The binder covers a surface made of helices, loops and an exposed β-strand on the N-terminal MaoC-like dehydratase domain of a protein from Actinomycetes. It is an 85-residue minibinder that lays two helices against this surface and pairs a strand of its own with the target's. All structures and binding outcomes described here come from computation, not measurement.

Target sequence: MTATLEHVKSLAGTPLPGGELVIEPHENAILEHAVRAPDSDSELAHPIWFSVISLRCLGVSVDELCEMAGKTEQDTLLFGQCVIDQREPLVVGARYRVEAKITTTGSRTTRDGSRLDNLDVRTDLAAEDGTVAGSVTATYLFKRGAGR

Starting binder: MSDEFYQERMRVLQKAARKLSKMTRKSRKKGRITIEAFDDYMFEIRMERDDGEEKRFYFPEDDPDDDDEDVQRFLEILADDPEEL

Backbone model:
């Protein structure tokens, strides 16, 4: 059944387990090829790794996040927004630790009368020495379908 | 629960990464990169440097330059379970 507005609001502030990840040279090389990056000799990782790490290192699967948000098969998941706050470039071969949290949630009614809920998930990335590399805020949109 | 949302988000991120790749080394400078839906069929990348420089770029949801193999490879290195792509 459709998640209640109260449930969605209750998710704000929820910490997530987080995780850690090493940017492997071979994975960065494959990623750079897949996105047609011209500079494959750089020791600096492709900047999209911020978003990748933020997704892989939530500590929960995307399906689990959807379950937390009360997603049903009638709901549609939409890409909302991804905001990368880059403090330092990411380095190939480096290990990053991630702290993750659902920071804010919201709900609004779209033009067609459907409810559109958002979960904003923030991840903070730190190198092994404690230097903050940056943060990513990913907005997940749930367009609620006809209830059942 | 399906992986449809994960795959859709990864496809958008792959296209955004292609745009970032075409920019010089500026995409690695201190600042903010925002990727978001701009219109019914377009996404926007907004790059805001700490030094005040700002650039905006756009890409379509249905990009004729998409290469399914490239998208698949992107999904495979970033998915928790690549066999579920």
């Amino acid at each position: 059944m459709t998640a209640t507005l109260e449930h969605v609001k209750s998710l704000a502030g929820t910490p997530l387990p987080g995780g850690e990840l090493v940017i492997e040279p071979h994975e960065n090389a494959i990623l750079e090829h897949a996105v047609r990056a011209p500079d494959s000799d750089s020791e600096l990782a492709h900047p999209i790794w911020f978003s990748v790490i933020s997704l892989r290192c939530l500590g929960v699967s995307v399906d689990e996040l959807c379950e937390m948000a009360g997603k049903t098969e009638q709901d549609t998941l939409l890409f909302g927004q991804c905001v990368i706050d880059q403090r330092e470039p990411l380095v190939v071969g480096a290990r990053y630790r991630v702290e993750a949290k659902i920071t804010t949630t919201g709900s609004r009614t779209t033009r067609d009368g459907s409810r559109l809920d958002n979960l904003d998930v923030r991840t903070d990335l730190a190198a092994e020495d404690g230097t903050v590399a940056g943060s990513v805020t990913a907005t997940y949109l749930f367009k609620r379908g006809a209830g059942r | 629960m399906s992986d449809e949302f994960y795959q859709e988000r990864m496809r958008v991120l792959q296209k955004a990464a292609r745009k970032l790749s075409k920019m010089t080394r500026k995409s690695r400078k201190k600042g903010r990169i925002t990727i978001e839906a701009f219109d019914d069929y377009m996404f926007e990348i907004r790059m805001e440097r700490d030094d005040g420089e700002e650039k905006r770029f756009y890409f379509p949801e249905d990009d004729p330059d998409d290469d399914d193999e490239d998208v698949q490879r992107f999904l495979e290195i970033l998915a928790d379970d690549p066999e579920e792509l």

Each step makes one or two substitutions in the binder and is compared with the parent sequence, the best design up to that point.

The first step changes Gly31 to Phe. This glycine begins the binder's pairing strand, and its backbone hydrogen-bonds to target Gln86 and Arg87. The substitution is predicted to weaken binding. The ring lies against target Pro47 and Gln86, but the bond to Arg87 is lost, suggesting that its bulk disturbs the start of the strand.

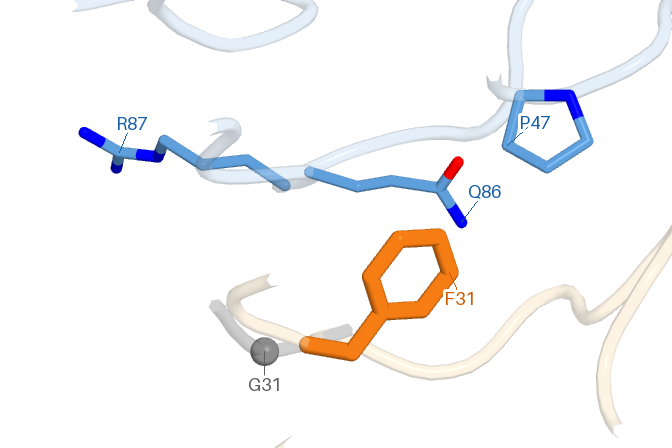
Gly31 to Phe near target Pro47, Gln86 and Arg87, with the old side chain gray, the new one orange and target residues blue. Throughout, dashed lines are the polar contacts of just the one model drawn; the text counts only contacts that most of the models share.

The next step combines Ile33 to Met with Asp50 to Gln. The backbone of Ile33 pairs with target Ile84, while Asp50 forms a salt bridge with target Arg87. Predicted affinity falls sharply. Methionine keeps the pairing and touches Ile84, but the neutral glutamine finds no lasting partner. Either the missing salt bridge or the loss of a strand-favoring, β-branched residue could be responsible.

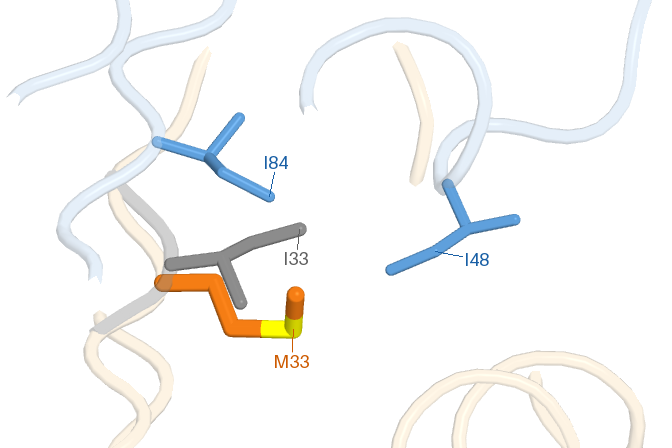
Ile33 to Met, with target Ile48 and Ile84.

Thr34, which rests on target Val83, is changed to Ile. This is predicted to be tolerated. Isoleucine keeps that contact and also reaches target Gln81. Both residues are β-branched, so shape may matter more here than the hydroxyl group.

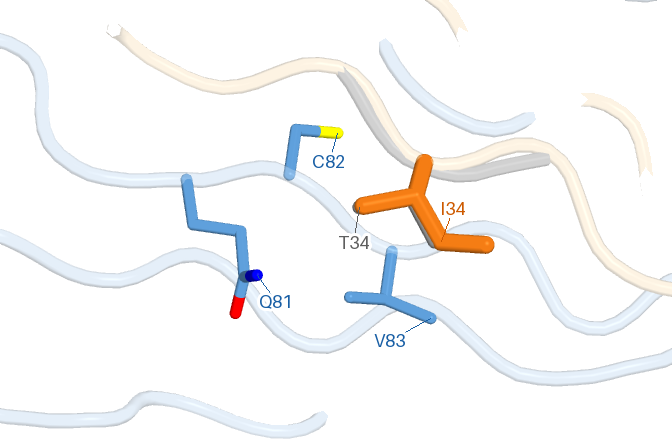
Thr34 to Ile, with target Gln81, Cys82 and Val83.

Lys30 to His alters a loop residue that lies against target Arg87. The variant is expected to be a weaker binder. Histidine still touches Arg87, but nearby binder Ser27 loses its backbone hydrogen bond to target Gln86. Tolerated variants lose that bond too, so the contacts leave the cause unclear.

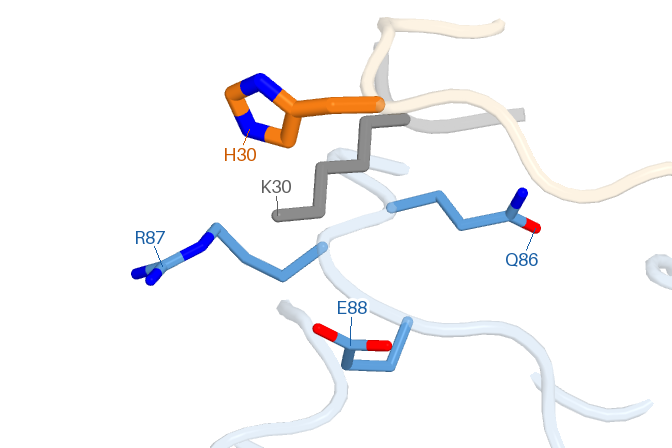
Lys30 to His, with target Gln86, Arg87 and Glu88.

Phe43 to Glu is made together with Asp70 to Asn. Phe43, on the binder's second strand, contacts target Phe79. Asp70, on its second helix, touches target Ala34 and forms a salt bridge with Arg36. The pair is predicted to be damaging. Glutamate makes no stable contact, and asparagine only grazes Ala34. An aromatic contact and a charge pair disappear together, and either loss could account for the result.

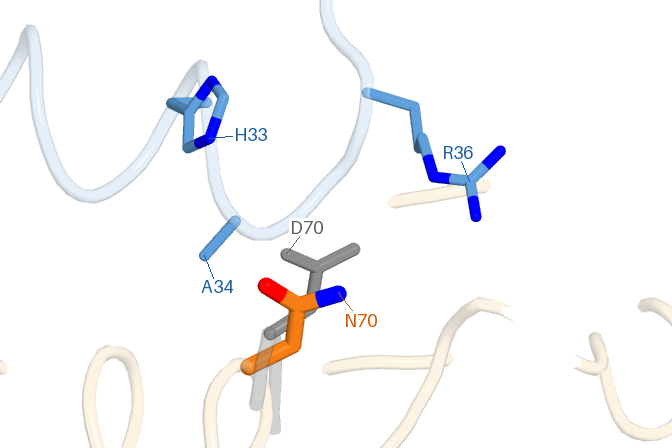
Asp70 to Asn, with target His33, Ala34 and Arg36.

Phe5 to Met and Gln14 to Leu both fall in the binder's first helix. Phe5 sits against target Leu77, Leu78 and Tyr140, and Gln14 hydrogen-bonds to the backbone of target Ala34. Predicted affinity rises, and this design becomes the parent sequence. Met5 keeps the Leu77 contact and extends toward target Asp63, Cys66 and Lys71, while Leu14 meets target Val35. Binder Tyr6 and Met10 also gain contacts, with target Leu55 and Val52 respectively. The helix may settle better onto the nonpolar surface, though neither substitution can be credited alone.

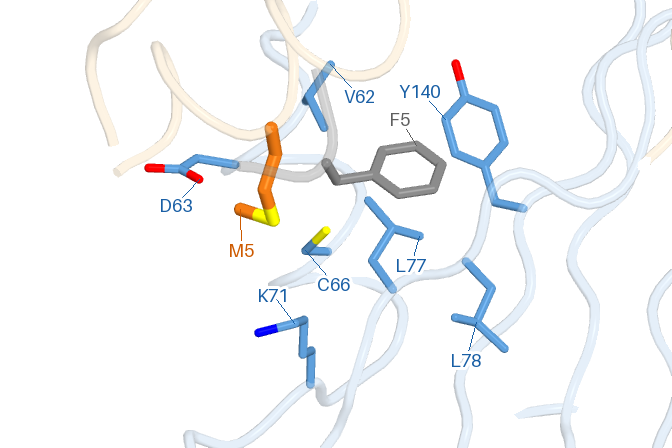
Phe5 to Met, with target Val62, Asp63, Cys66, Lys71, Leu77, Leu78 and Tyr140.

The following step pairs Leu13 to Phe with Gly31 to Gln. Leu13 is nestled among target Ile48, Ser51, Phe79 and Cys82, and the Gly31 backbone pairs with target Gln86. Predicted affinity is essentially unchanged, so neither is retained. Phenylalanine additionally reaches target Leu55, and glutamine adds a side-chain hydrogen bond to Gln86. Position 31 may accept a flexible polar chain more readily than a ring, although the two substitutions could also offset each other.

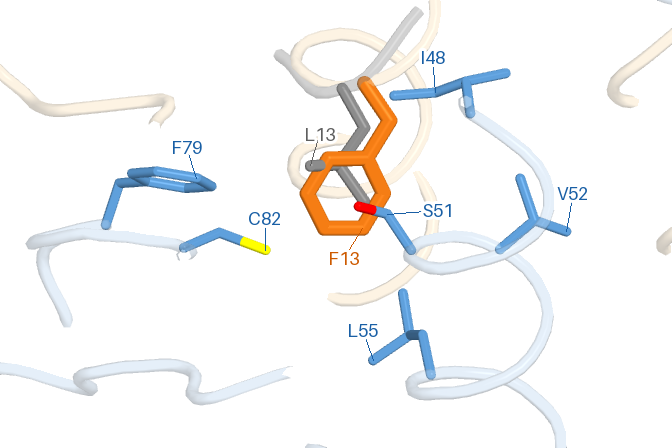
Leu13 to Phe, with target Ile48, Ser51, Val52, Leu55, Phe79 and Cys82.

In the binder's loop, Arg28 touches target Leu44 and hydrogen-bonds to its backbone. Arg28 to Trp is predicted to be tolerated. Tryptophan instead lies on target Pro47 and bonds to Gln86, so the loop appears to trade one set of contacts for another of similar value.

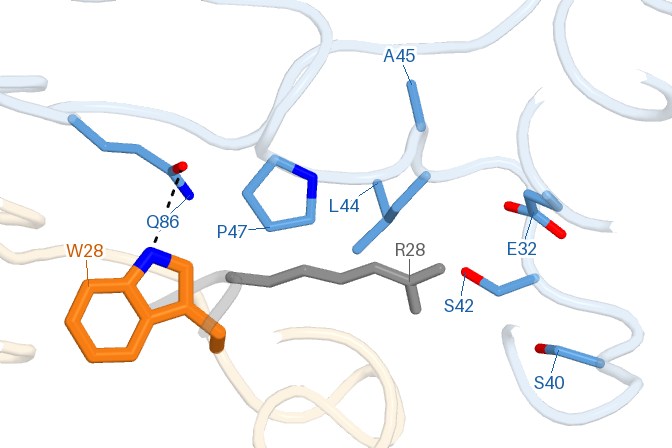
Arg28 to Trp, with target residues including Leu44, Pro47 and Gln86.

Leu13 to Tyr returns to the pocket formed by target Ile48, Ser51, Phe79 and Cys82. The variant is expected to bind about as well as the parent sequence. Like phenylalanine, tyrosine keeps these contacts and adds target Leu55. The pocket seems to have room for a ring, but leucine may already bury the surface that matters.

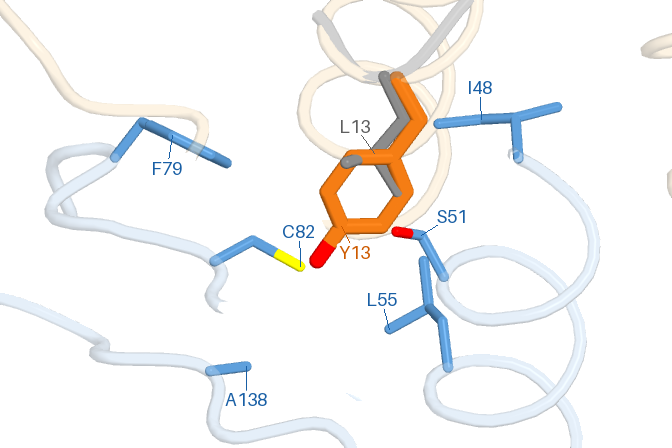
Leu13 to Tyr, with target Ile48, Ser51, Leu55, Phe79, Cys82 and Ala138.

Its neighbor Val12 leans on target Phe79. Val12 to Tyr is predicted to weaken binding. Tyrosine still touches Phe79, but binder Leu13 loses contact with target Ile48, and binder Met5 with target Cys66. The larger side chain probably nudges the helix out of position.

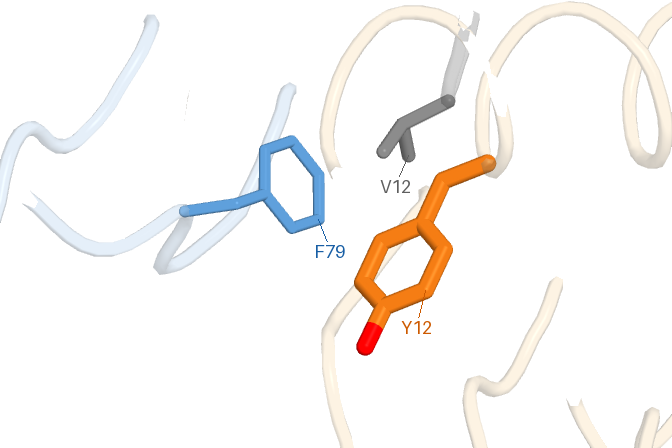
Val12 to Tyr, with target Phe79.

Glu36 to Leu replaces a strand residue that lies against target Gln81. Predicted affinity falls. Leucine maintains the contact, while binder Thr34 loses its own with Gln81. A nonpolar group is likely a poorer neighbor for the glutamine amide, to which Glu36 hydrogen-bonds in some of the models.

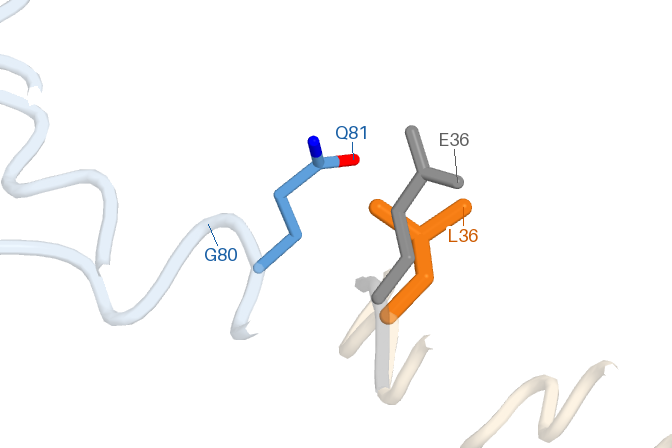
Glu36 to Leu, with target Gly80 and Gln81.

Ile35 to Ser is combined with Glu83 to Asp. Ile35 presses on target Phe79 and pairs through its backbone with target Cys82, whereas binder Glu83 only brushes target Ser61. The combination is predicted to be severely damaging. Neither new residue holds a contact, and the backbone pairing of binder Ala37 with target Gly80 also disappears. This stretch of strand seems to come loose, which makes the small, polar serine the likelier cause, though it is not tested alone.

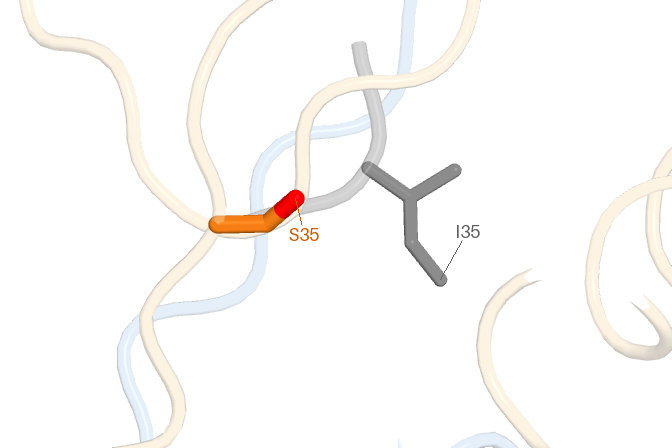
Ile35 to Ser, with the previous binder overlaid on the new pose and no target residue near enough to be drawn.

Glu36 to Ile places a different side chain beside target Gln81. This variant is expected to be a weaker binder. Isoleucine touches Gln81, but binder Thr34 again loses that contact, and binder Phe43 parts from target Phe79. Since even a good strand former fares like leucine, the position probably calls for polarity or charge.

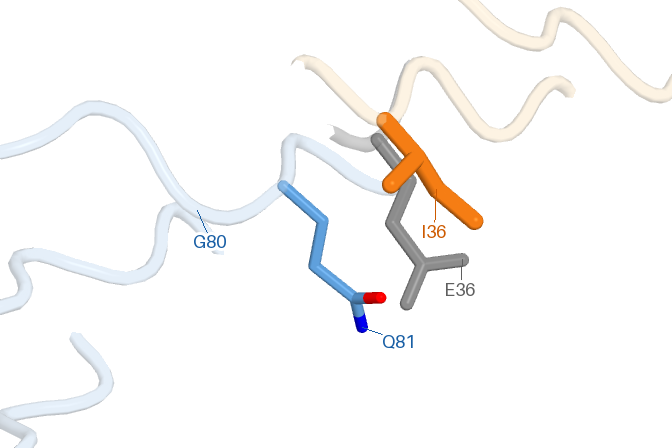
Glu36 to Ile, with target Gly80 and Gln81.

Ile35 to Met, made alone, again alters the residue that meets target Phe79 and Cys82. It is predicted to be damaging. Methionine preserves the backbone pairing and contacts target Ile48, Cys82 and Ile84, but leaves Phe79. Hydrophobicity alone appears insufficient, and the compact, branched shape of isoleucine may be what fits.

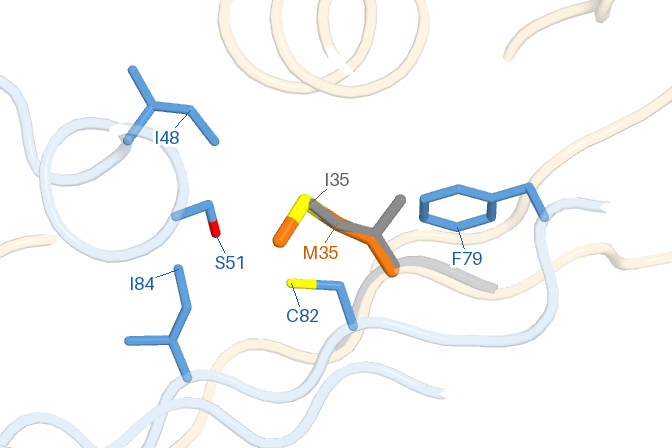
Ile35 to Met, with target Ile48, Ser51, Phe79, Cys82 and Ile84.

Another step joins Arg49 to Gln with Phe74 to Trp. Arg49 hydrogen-bonds to target Gln86, and Phe74 sits on target Ile30, Leu31 and Trp49. Together they are predicted to be tolerated. Glutamine gives up the bond, while tryptophan keeps the phenylalanine's contacts and extends to target Glu27 and Val52. The effects may cancel, or both may be small.

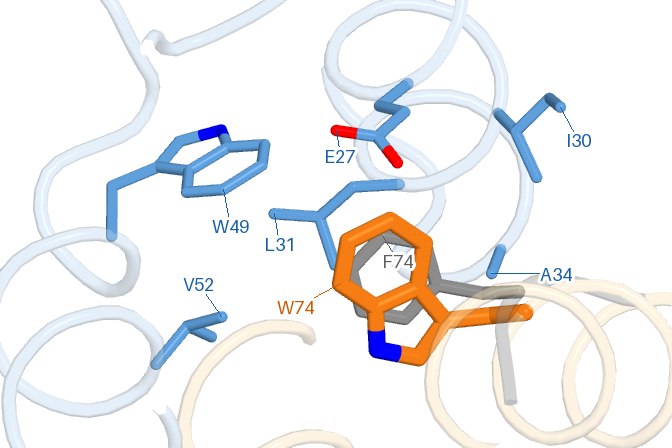
Phe74 to Trp, with target Glu27, Ile30, Leu31, Ala34, Trp49 and Val52.

Lys29 to Asn accompanies Ile35 to Tyr. Lys29 has only marginal contact with target Gln86, while Ile35 engages target Phe79 and Cys82. Predicted affinity falls steeply. Asparagine remains at the margin. Tyrosine keeps the backbone pairing and touches target Ile48, Phe79 and Ile84, but binder Leu13 loses target Ile48 and Ser51. The ring plausibly crowds the helix out of its pocket, although a contribution from position 29 cannot be excluded.

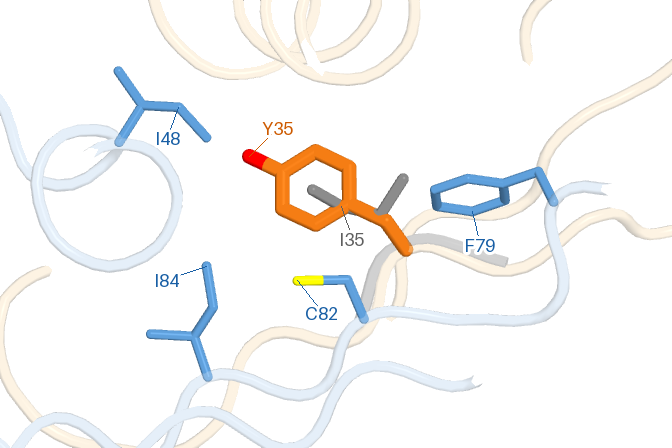
Ile35 to Tyr, with target Ile48, Phe79, Cys82 and Ile84.

Val12 to Thr and Leu20 to Lys are introduced together in the first helix. Val12 contacts target Phe79, and Leu20 lightly touches target His46. The result is expected to be a much weaker binder. No reliable bound arrangement emerges, so new contacts cannot be assigned. Making both positions polar may undermine the interface or the binder's own fold.

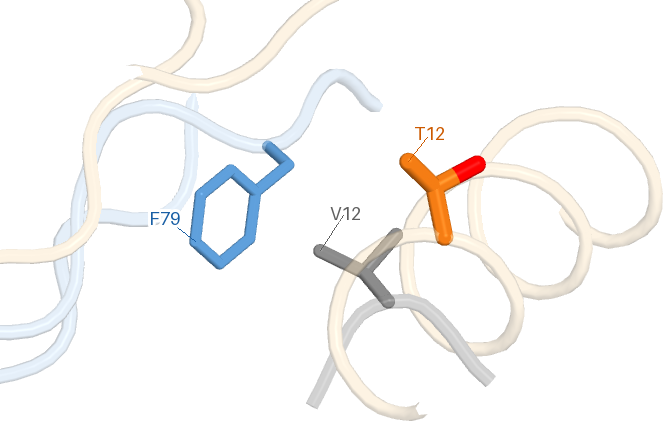
Val12 to Thr, with target Phe79.

Ser21 to Glu changes a helix residue that touches target Ala37 and hydrogen-bonds to target His46 and the backbone of Val35. The substitution is predicted to strengthen binding and is carried forward. Glutamate gives up the Val35 bond but keeps the Ala37 contact, and it now lies along His46 as well as bonding to it. Binder Arg18 also gains contact with target Arg36. The longer side chain, ending in a good hydrogen-bond acceptor, probably engages the histidine more fully.

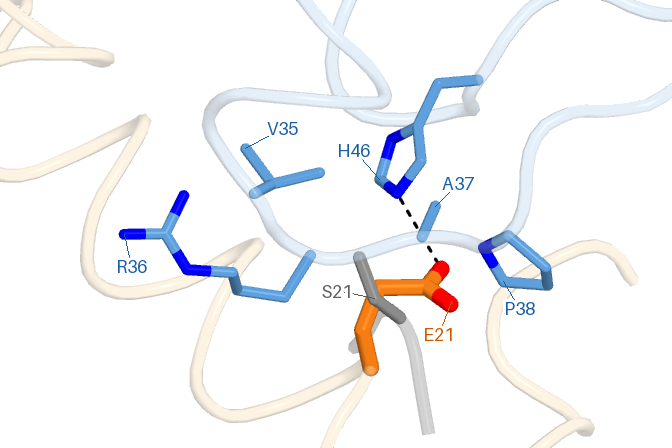
Ser21 to Glu, with target Val35, Arg36, Ala37, Pro38 and His46.

The best design overall carries Phe5 to Met, Gln14 to Leu and Ser21 to Glu. It is predicted to bind more strongly than the starting binder, with a confidently modelled interface.

Final binder: MSDEMYQERMRVLLKAARKLEKMTRKSRKKGRITIEAFDDYMFEIRMERDDGEEKRFYFPEDDPDDDDEDVQRFLEILADDPEEL

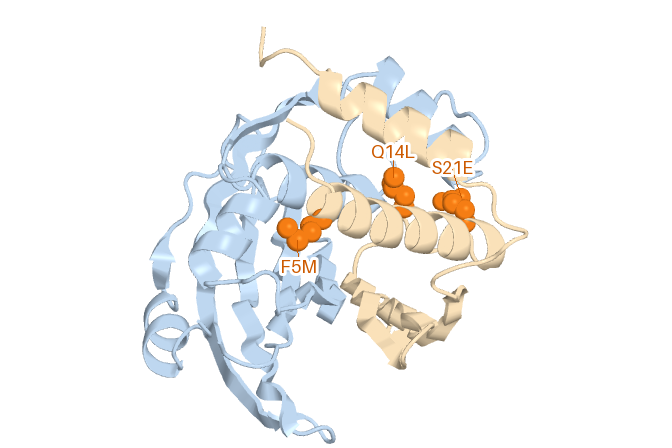
The final complex, with the target pale blue, the binder pale orange and the side chains that differ from the start as orange spheres.

For this target, the predictions favor a binder strand paired along target Gly80 to Gln86, beside a helix that covers the nonpolar surface around target Ile48, Leu55 and Phe79. In the binder, compact Ile35 and Val12 suit Phe79, while the pocket at position 13 accepts leucine or an aromatic ring without a predicted gain from the extra size. Met5 and Leu14 are favored as a pair. At the polar edges, the predictions favor binder Glu21 against target His46 and binder Glu36 beside target Gln81, along with lysine over histidine at position 30.

Binder Phe43 and the salt bridges from binder Asp50 and Asp70 to target Arg87 and Arg36 are worth keeping, though each is altered only alongside another substitution. The same caution applies to Ile33 and Leu20. Positions 28 and 34 appear more permissive. The substitutions to avoid, on these predictions, are bulky rings at positions 12 and 31, nonpolar residues at 36, and smaller, longer or bulkier replacements for Ile35.